User: What makes this site on 30S ribosomal protein S6, from Anthocerotibacteraceae, hard to bind?

Model: It mixes two chemistries. Strands present greasy and aromatic side chains, which want close, water-excluding contact, but arginines crowd around them, with a few glutamates between. A binder needs a well-shaped greasy face with polar and charged partners in the right places. Everything here, structures and outcomes alike, is a structural model's computed expectation: plausible, but not tested by experiment.

User: Here are the sequences, each numbered from its first residue.
Target: MNLQVLMRRYEAMYILRPTLTEEELEQSVNLFEQTLRSQGVEDLATERRGKRRLAYEIQKNKEGIYIQMTYSATGPINAELERMLRLNESVLRHSIFREGDE
Starting binder: MSLKELAKLAREKIREEANKVPKDLKSVKKAVEKALNEFRKDYPQFGEPQLIILPRTGSVFAILPSKEGVDDFLVTIESDGSVNIALPIIQ

The predicted pose of the binder on its target:
Amino acid sequence: MNLQVLMRRYEAMYILRPTLTEEELEQSVNLFEQTLRSQGVEDLATERRGKRRLAYEIQKNKEGIYIQMTYSATGPINAELERMLRLNESVLRHSIFREGDE
Amino acid sequence: MSLKELAKLAREKIREEANKVPKDLKSVKKAVEKALNEFRKDYPQFGEPQLIILPRTGSVFAILPSKEGVDDFLVTIESDGSVNIALPIIQ
């Protein structure tokens, strides 16, 4: 395991429960943004893509609210966001992509 | 073949199709959809893909479901006109 000390560009797509109110949605997104900002991420931007049908049912939901986040972070900062997305009950699914080099 | 290896093959197919089309989001989305549908013919465990255009970043996000889970793909039209297919972070 290597700790990355360099900033890398990431994109996170996550899906929130379709039953969240607008206020709950904003609170959830703000939590994730504030976590990244508190750890020094750069160029953070968030776009809400609205409620959409899911490709398959997740936890008995056939829809979800898609959120796109883009940001520059170190590996450890990104790992903390991944942990929060994985553990948050409002998050049905998440995917994080690194710009890239394979 | 593992899901990781299958995802790599799907990305290769996406690259092939995306290189054949104009570099605008509608055309790239159609190319990704075509690539994944052709991929599914060889790997029928995968279901119908879902594709979403992300205009702010010039990207197409694609979800390819299967019984074992879901593969995600992010395809971006770069400022120089090239197409990048992002690698997912695993664990």
């Amino acid at each position: 395991m290597n700790l990355q000390v360099l900033m890398r560009r990431y994109e996170a797509m996550y899906i929130l429960r379709p039953t969240l109110t607008e206020e709950e949605l904003e609170q959830s997104v703000n939590l994730f943004e504030q976590t990244l900002r508190s750890q020094g991420v750069e160029d953070l931007a968030t776009e809400r893509r609205g409620k959409r049908r899911l490709a398959y049912e997740i936890q008995k939901n056939k829809e979800g609210i898609y959120i796109q986040m883009t940001y520059s972070a170190t590996g450890p900062i990104n790992a903390e966001l991944e942990r929060m997305l994985r553990l948050n009950e409002s998050v049905l699914r998440h995917s994080i992509f690194r710009e890239g080099d394979e | 073949m593992s899901l990781k290896e299958l995802a790599k093959l799907a990305r290769e197919k996406i690259r092939e199709e995306a290189n054949k089309v104009p570099k605008d989001l509608k055309s790239v989305k159609k190319a990704v959809e075509k690539a994944l549908n052709e991929f599914r013919k060889d790997y029928p465990q995968f279901g119908e893909p879902q594709l979403i255009i992300l205009p702010r970043t010039g990207s197409v996000f694609a979800i390819l479901p299967s019984k074992e889970g879901v593969d995600d793909f992010l395809v971006t039209i770069e400022s120089d006109g090239s197409v990048n297919i992002a690698l997912p972070i695993i664990q």
The first design combines L54Q, L74A, N84D and L87M. On the binder's strands, L54 packs against target M13, R49 and Q68, L74 against E11 and F97, and N84 only grazes G100. In a loop, L87 pairs backbone to backbone with R98 and touches E102. Keep or toss, binding-wise?

Model: Toss; predicted binding worsens sharply. The model no longer places the binder confidently, so there are no new contacts to read. Losing greasy surface at 54 and 74 may contribute, but the edits aren't separated.

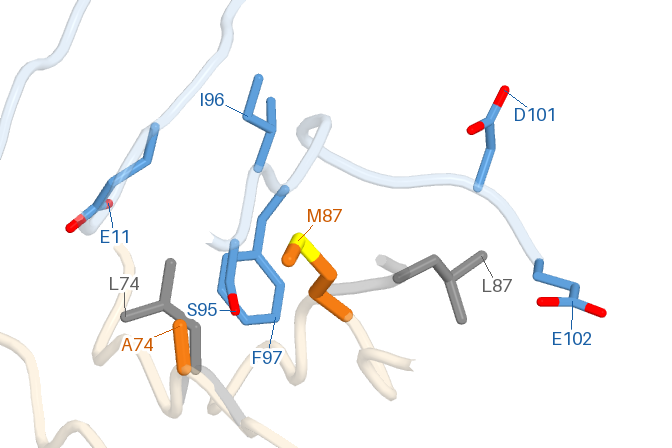
L87M and L74A laid onto the earlier design's pose, with old side chains gray, new ones orange, and target residues including E11, F97 and E102 blue. Dashes in these pictures mark polar contacts in a single prediction; the text counts only contacts that most of the models share.

User: Back to the starting design, then, with I52L, P65A and V70T. All three are strand residues: I52 packs on target R52 and Y66, P65 on Y56, and V70 on Y56 and R93. Is the effect on affinity positive, negative, or null?

Model: Negative, by a large predicted margin. Again the pose can't be trusted. P65A and V70T both reduce greasy surface facing Y56, a possible reason, though I52L can't be ruled in or out.

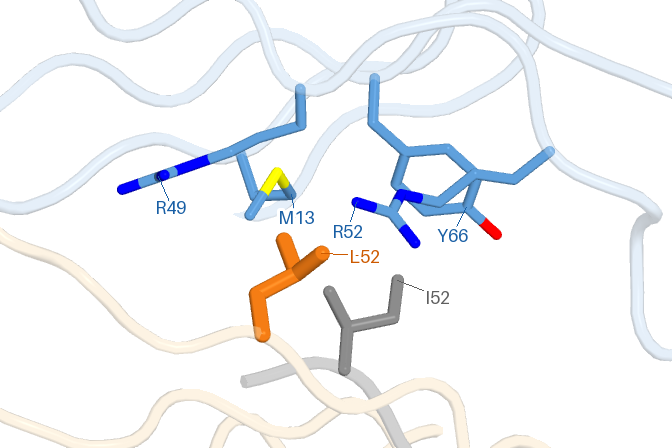
Close-up of I52L with target residues M13, R49, R52 and Y66.

User: Next, still from the start: T57V, F61A, A86V and I89N. T57 hydrogen-bonds to target Q68; F61, mid-strand, packs on M13 and F97; A86 packs on F97. Loop residue I89 packs on Y10, I96, F97 and R98, and pairs with I96 through its backbone. Would I regret ordering it?

Model: Probably; binding is predicted to get much worse, with no reliable placement for any of the new side chains. F61A removes an aromatic ring and I89N puts a polar group among greasy neighbors, so either could hurt.

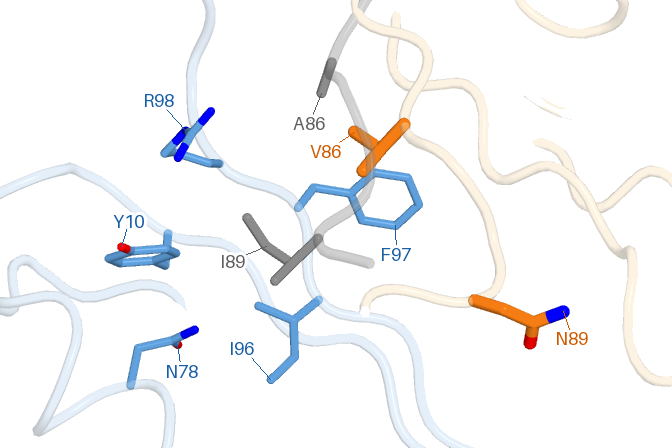
I89N and A86V laid onto the earlier design's pose, near target residues Y10, I96, F97 and R98.

User: Now a single edit to the starting design, K4→E, on the first helix. K4 has no steady target contact. Should it be considered a gain-of-binding variant?

Model: No, it is predicted to lose binding, and the modelled pose becomes uncertain. The edit reverses a charge, but the contacts don't show why that matters.

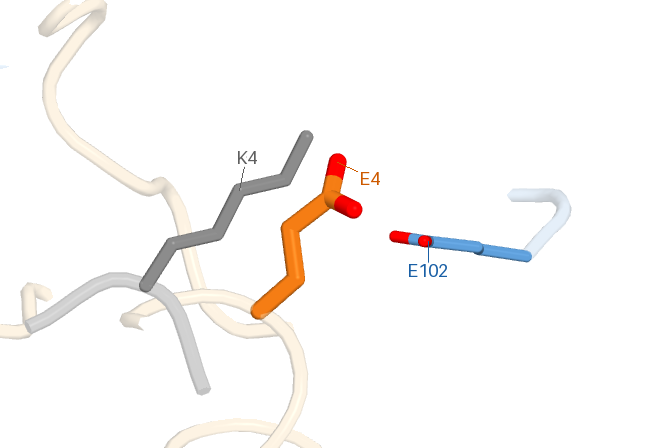
K4E laid onto the earlier design's pose, with target residue E102.

User: The start remains the running best. What about I63V, P65S and V70A? I63 packs on target Y66, P65 on Y56, and V70 on Y56 and R93. Keep or toss?

Model: Toss; binding is expected to worsen sharply, and no dependable pose emerges. All three edits trim greasy bulk from the strands, which probably weakens the cover over the target's tyrosines. Their separate shares are unknown.

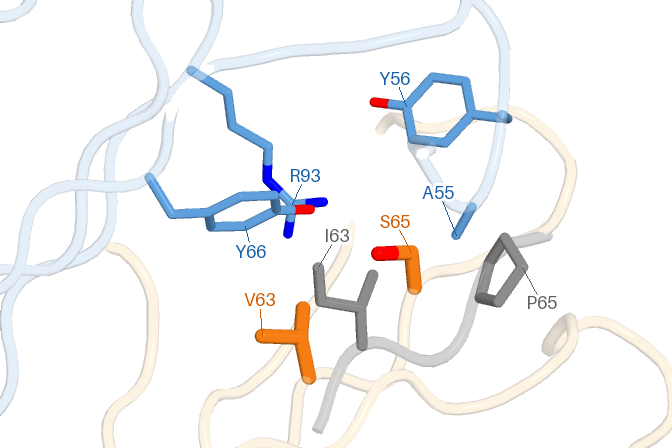
I63V and P65S laid onto the earlier design's pose, with target residues A55, Y56, Y66 and R93.

User: From the same start, consider Q50D, F61V, V70W and L87M. Q50's side chain hydrogen-bonds to the backbone of target R53 and to Y66. F61 packs on M13 and F97, V70 on Y56 and R93, and L87 contacts R98 and E102. Positive, negative, or null?

Model: Negative, and strongly so in the predictions. The interface can't be read with confidence. D is shorter than Q, so it may not reach both of Q50's partners, but three other edits came with it.

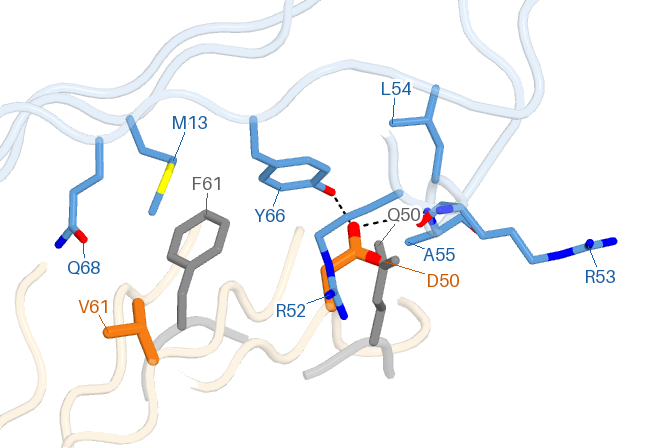
Close-up of Q50D and F61V with target residues including M13, R53, Y66 and Q68.

User: Another single edit to the start: E78→K, on the third strand, where E78 has no steady target contact. Something I'd regret ordering?

Model: Probably; predicted binding gets much worse, and the pose is lost. This too reverses a charge outside the direct interface. The contacts don't explain the size of the drop.

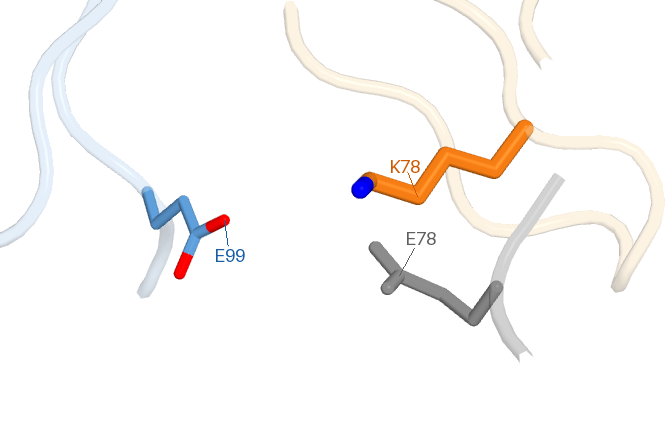
E78K laid onto the earlier design's pose, with target residue E99.

User: Now a swap of greasy for greasy on the start: L54F, V70I, F73L and L74I. L54 packs on target M13, R49 and Q68, V70 on Y56 and R93, and L74 on E11 and F97; F73 just brushes F97. A gain-of-binding variant?

Model: No, it is predicted to lose binding by a wide margin, with no settled pose. Every side chain stays greasy, so the trouble may be size and shape rather than polarity.

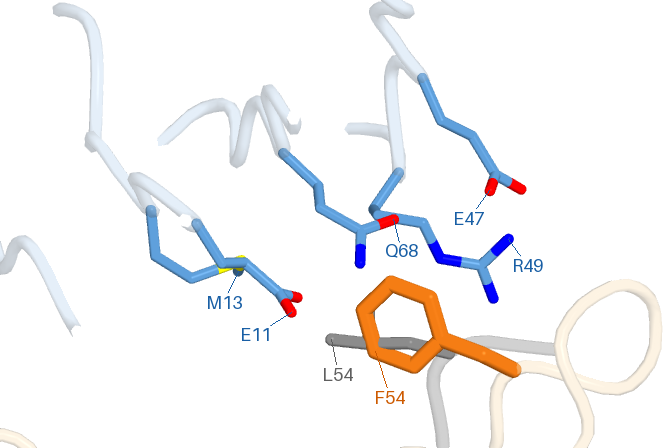
L54F laid onto the earlier design's pose, with target residues E11, M13, E47, R49 and Q68.

User: Still on the start: P55Y, F61M, D72M and F73L. P55 lightly touches target R49, F61 packs on M13 and F97, and F73 skims F97. D72 forms a salt bridge with R93, hydrogen-bonds to S95, and packs on S95 and F97. Keep or toss?

Model: Toss; predicted binding worsens, and the new contacts can't be assigned. M72 has no charge to pair with R93, a likely cost, though the set doesn't isolate it.

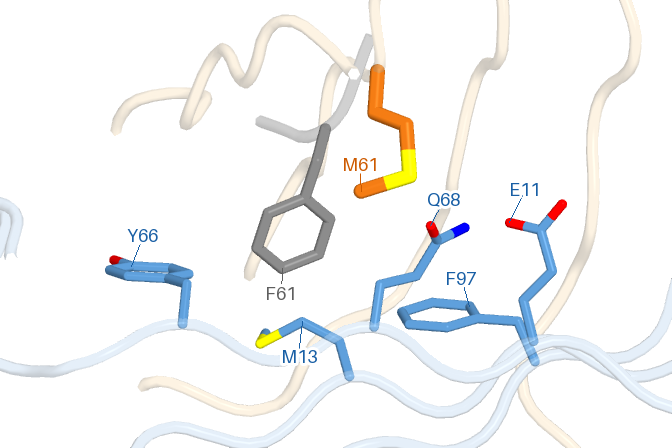
Close-up of F61M with target residues E11, M13, Y66, Q68 and F97.

User: Next on the start: I52L, I63T and T76Y. I52 packs on target R52 and Y66, I63 on Y66, and T76, on the third strand, has no steady contact. Positive, negative, or null?

Model: Positive; predicted binding improves, and all three edits carry forward in the new running best. L52 now packs on R49 and R52. T63 touches A55 and hydrogen-bonds to R93, while Y76's side chain hydrogen-bonds to the backbone of G100. I89 loses its contact with R98. The added polar contacts may help, but the three edits aren't separated.

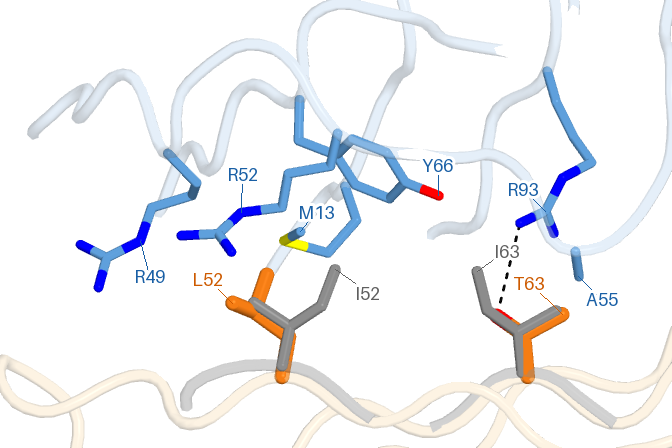
Close-up of I52L and I63T with target residues M13, R49, R52, A55, Y66 and R93.

User: On that running best, take I85→V alone. I85 sits on the last strand and scarcely reaches target G100. Would I regret it?

Model: Not by the predictions, which favor it strongly; V85 joins the running best. It only grazes E102 itself. Elsewhere, P65 now packs on Y56, P88 on S95 and I89 on R98, while L87 loses its contacts with R98 and E102. Those shifts don't fully explain so large a gain.

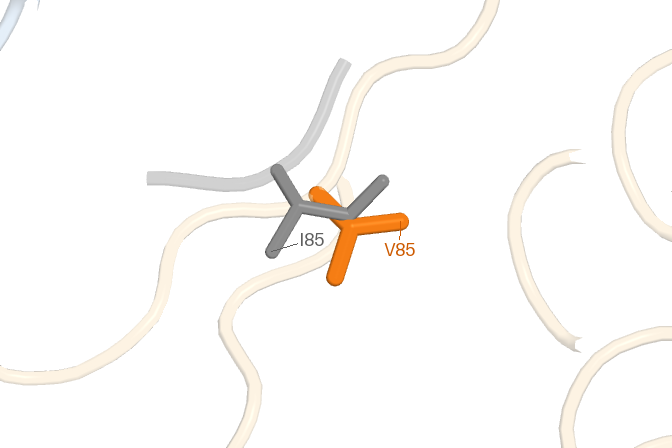
Close-up of I85V, with no target residue near enough to be drawn.

User: K4→E again, this time on the new running best. K4 still has no steady target contact. A gain-of-binding variant here?

Model: No, it is predicted to lose binding here too. E4 also touches nothing steadily. L87 regains R98 and E102, but L52 loses R49, L54 loses M13 and P88 loses S95. How a distant helix edit causes this isn't clear from the contacts.

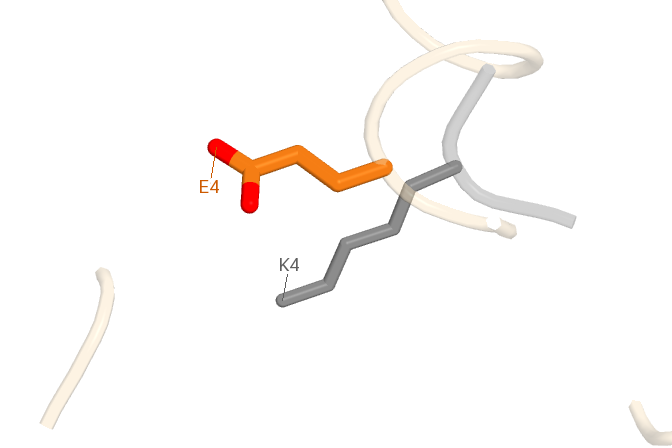
Close-up of K4E, with no target residue near enough to be drawn.

User: Same running best, with D72→T alone. D72 holds a salt bridge with target R93, and a hydrogen bond and packing with S95. Keep or toss?

Model: Toss; binding is expected to worsen. T72 keeps the hydrogen bond to S95 but, being uncharged, loses the salt bridge, the likeliest reason. T63 also loses R93 and P88 loses S95, despite a new salt bridge between the binder's R11 and E102 and new packing of R56 on E47.

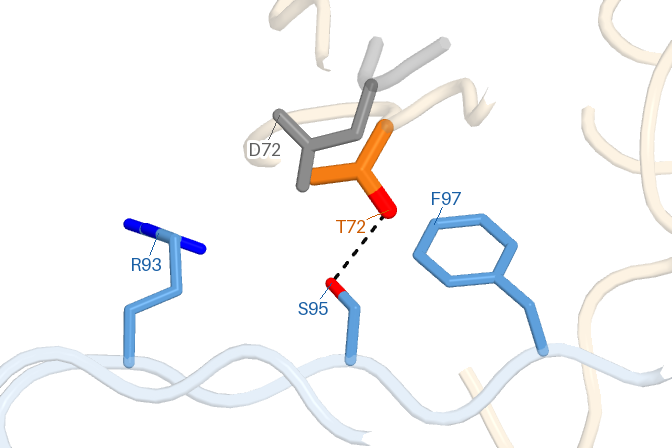
Close-up of D72T with target residues R93, S95 and F97.

User: And K67→N, in a loop, on that same running best? K67 has no steady target contact. Positive, negative, or null?

Model: Negative, with a large predicted loss. N67 makes no steady contact either. L87 recovers R98 and E102, but P65 drops Y56 and P88 drops S95. Losing a positive charge might matter, but the contacts don't establish it.

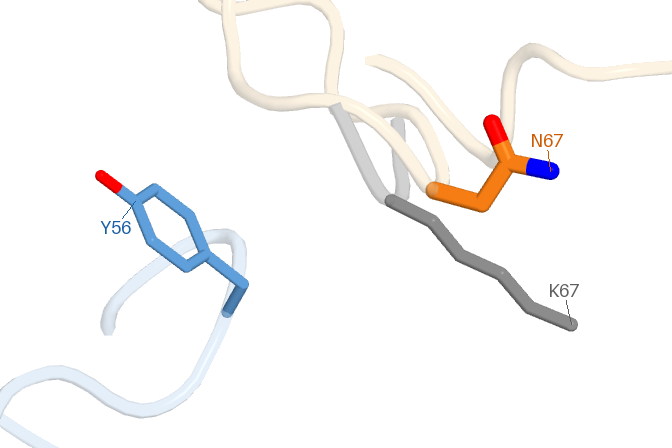
Close-up of K67N with target residue Y56.

User: Now L74F, N84E and V85A on the running best. L74 packs on target E11 and F97, N84 has no steady contact, and V85 barely meets E102. Would I regret ordering this?

Model: Probably; predicted binding gets much worse and the pose is no longer reliable. F is bulkier than L and may not fit at 74, but the other two edits remain suspects.

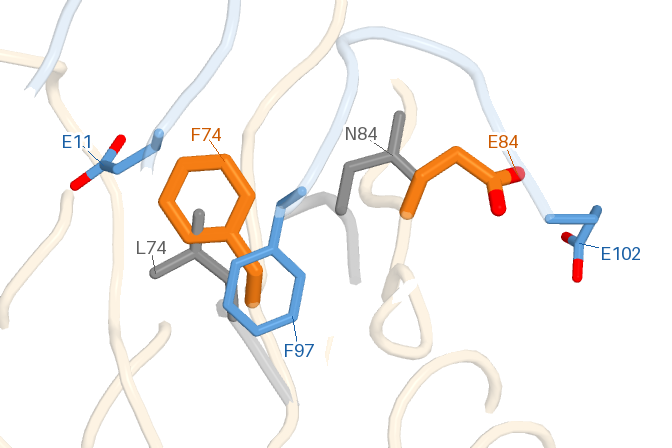
Close-up of L74F and N84E with target residues E11, F97 and E102.

User: What about F61A, S66P, L74Q and P88G on the running best? F61 packs on target M13, Y66 and F97, L74 on E11 and F97, and P88 on S95 and F97. S66 has no steady contact. A gain-of-binding variant?

Model: No, it is predicted to lose binding heavily, with no interpretable interface. Three of the edits strip greasy surface from around F97, a plausible shared cause.

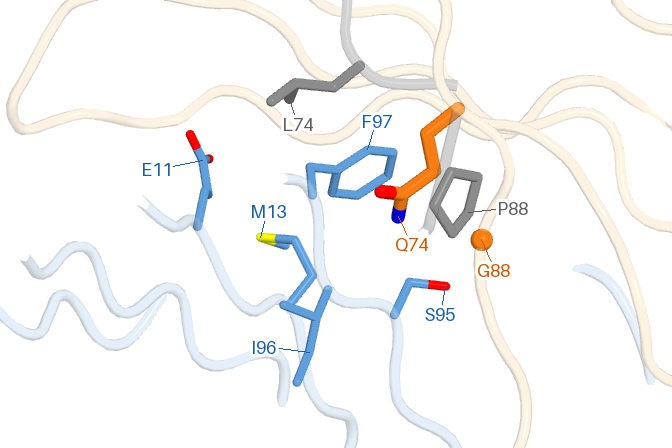
L74Q and P88G laid onto the earlier design's pose, with target residues E11, M13, S95, I96 and F97.

User: Next on the running best: G58N, D71N, V85I and A86S. G58 and D71 make no steady contact; V85 grazes target E102, and A86 grazes F97. Keep or toss?

Model: Keep; predicted binding improves, and all four carry forward, returning position 85 to I. N58, N71 and I85 have no steady contact, and S86 only skims F97 and R98. Y76 gains a hydrogen bond to E11, which may help, but no single edit can be credited.

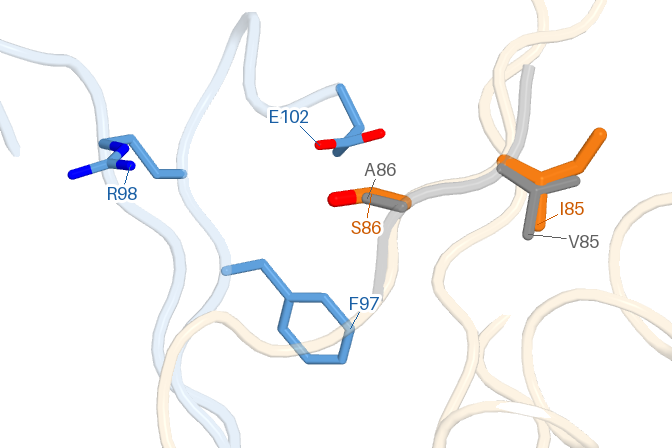
Close-up of A86S and V85I with target residues F97, R98 and E102.

User: From this running best, try L54V, R56L and F61H. L54 packs on target M13, R49 and Q68, and F61 on M13 and F97. R56 makes a salt bridge with E47 and a hydrogen bond to T70. Positive, negative, or null?

Model: Negative; binding is predicted to worsen. V54 keeps only Q68, and H61 only M13. L56 packs on A45, E47 and T70 but can't form the salt bridge. T57 trades its hydrogen bond to Q68 for one to E11, and packs on E11 and T70. The lost charge pair and thinner greasy contact probably outweigh that, though the edits arrived together.

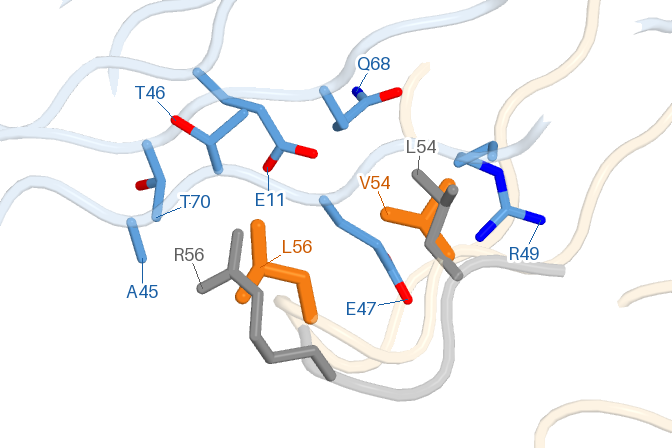
Close-up of R56L and L54V with target residues including A45, E47, R49, Q68 and T70.

User: So which design ends up best?

Model: The one carrying I52L, G58N, I63T, D71N, T76Y and A86S relative to the start. It is predicted to bind far better than the starting design, with a confident modelled interface.
Final binder: MSLKELAKLAREKIREEANKVPKDLKSVKKAVEKALNEFRKDYPQFGEPQLLILPRTNSVFATLPSKEGVNDFLVYIESDGSVNISLPIIQ

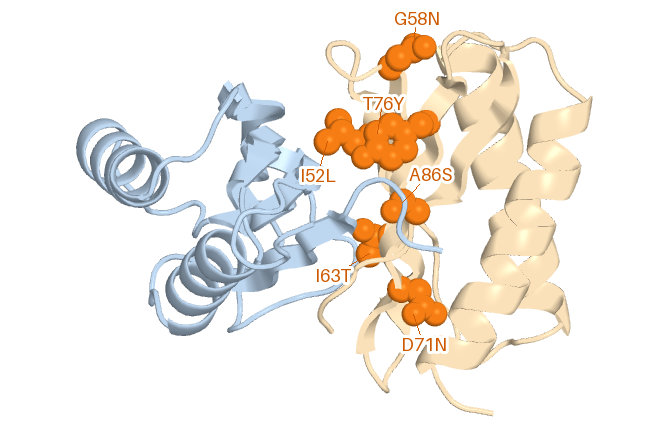
The whole final complex, with the target pale blue, the binder pale orange, and side chains that differ from the start shown as orange spheres.

User: What does this target want from a binder?

Model: The predictions favor a greasy core with precisely placed polar partners. In the core, keep F61 against M13 and F97, L54 against M13, R49 and Q68, and L74 against E11 and F97. Every replacement tried at these three positions sits in a losing design, though always alongside other edits. P65 and V70 beside Y56, and P88 and I89 near the target's last strand, follow the same pattern with the same doubt.

Among the polar positions, D72 has the clearest case: removing its negative charge, which faces R93, is unfavorable even as a lone edit. R56 opposite E47 and Q50 beside R53 and Y66 also look worth keeping, on less isolated evidence. L52, T63 and Y76 entered together in a favored design, so their credit is shared; I52L also appears in a losing set. Position 85 is unsettled: V is favored alone, yet I returns within a favored set.

Avoid shrinking the greasy core, making it polar, or reshaping it casually. Leave K4, K67 and E78 alone too: each edit tried there is predicted to hurt by itself, even without a steady target contact to explain why.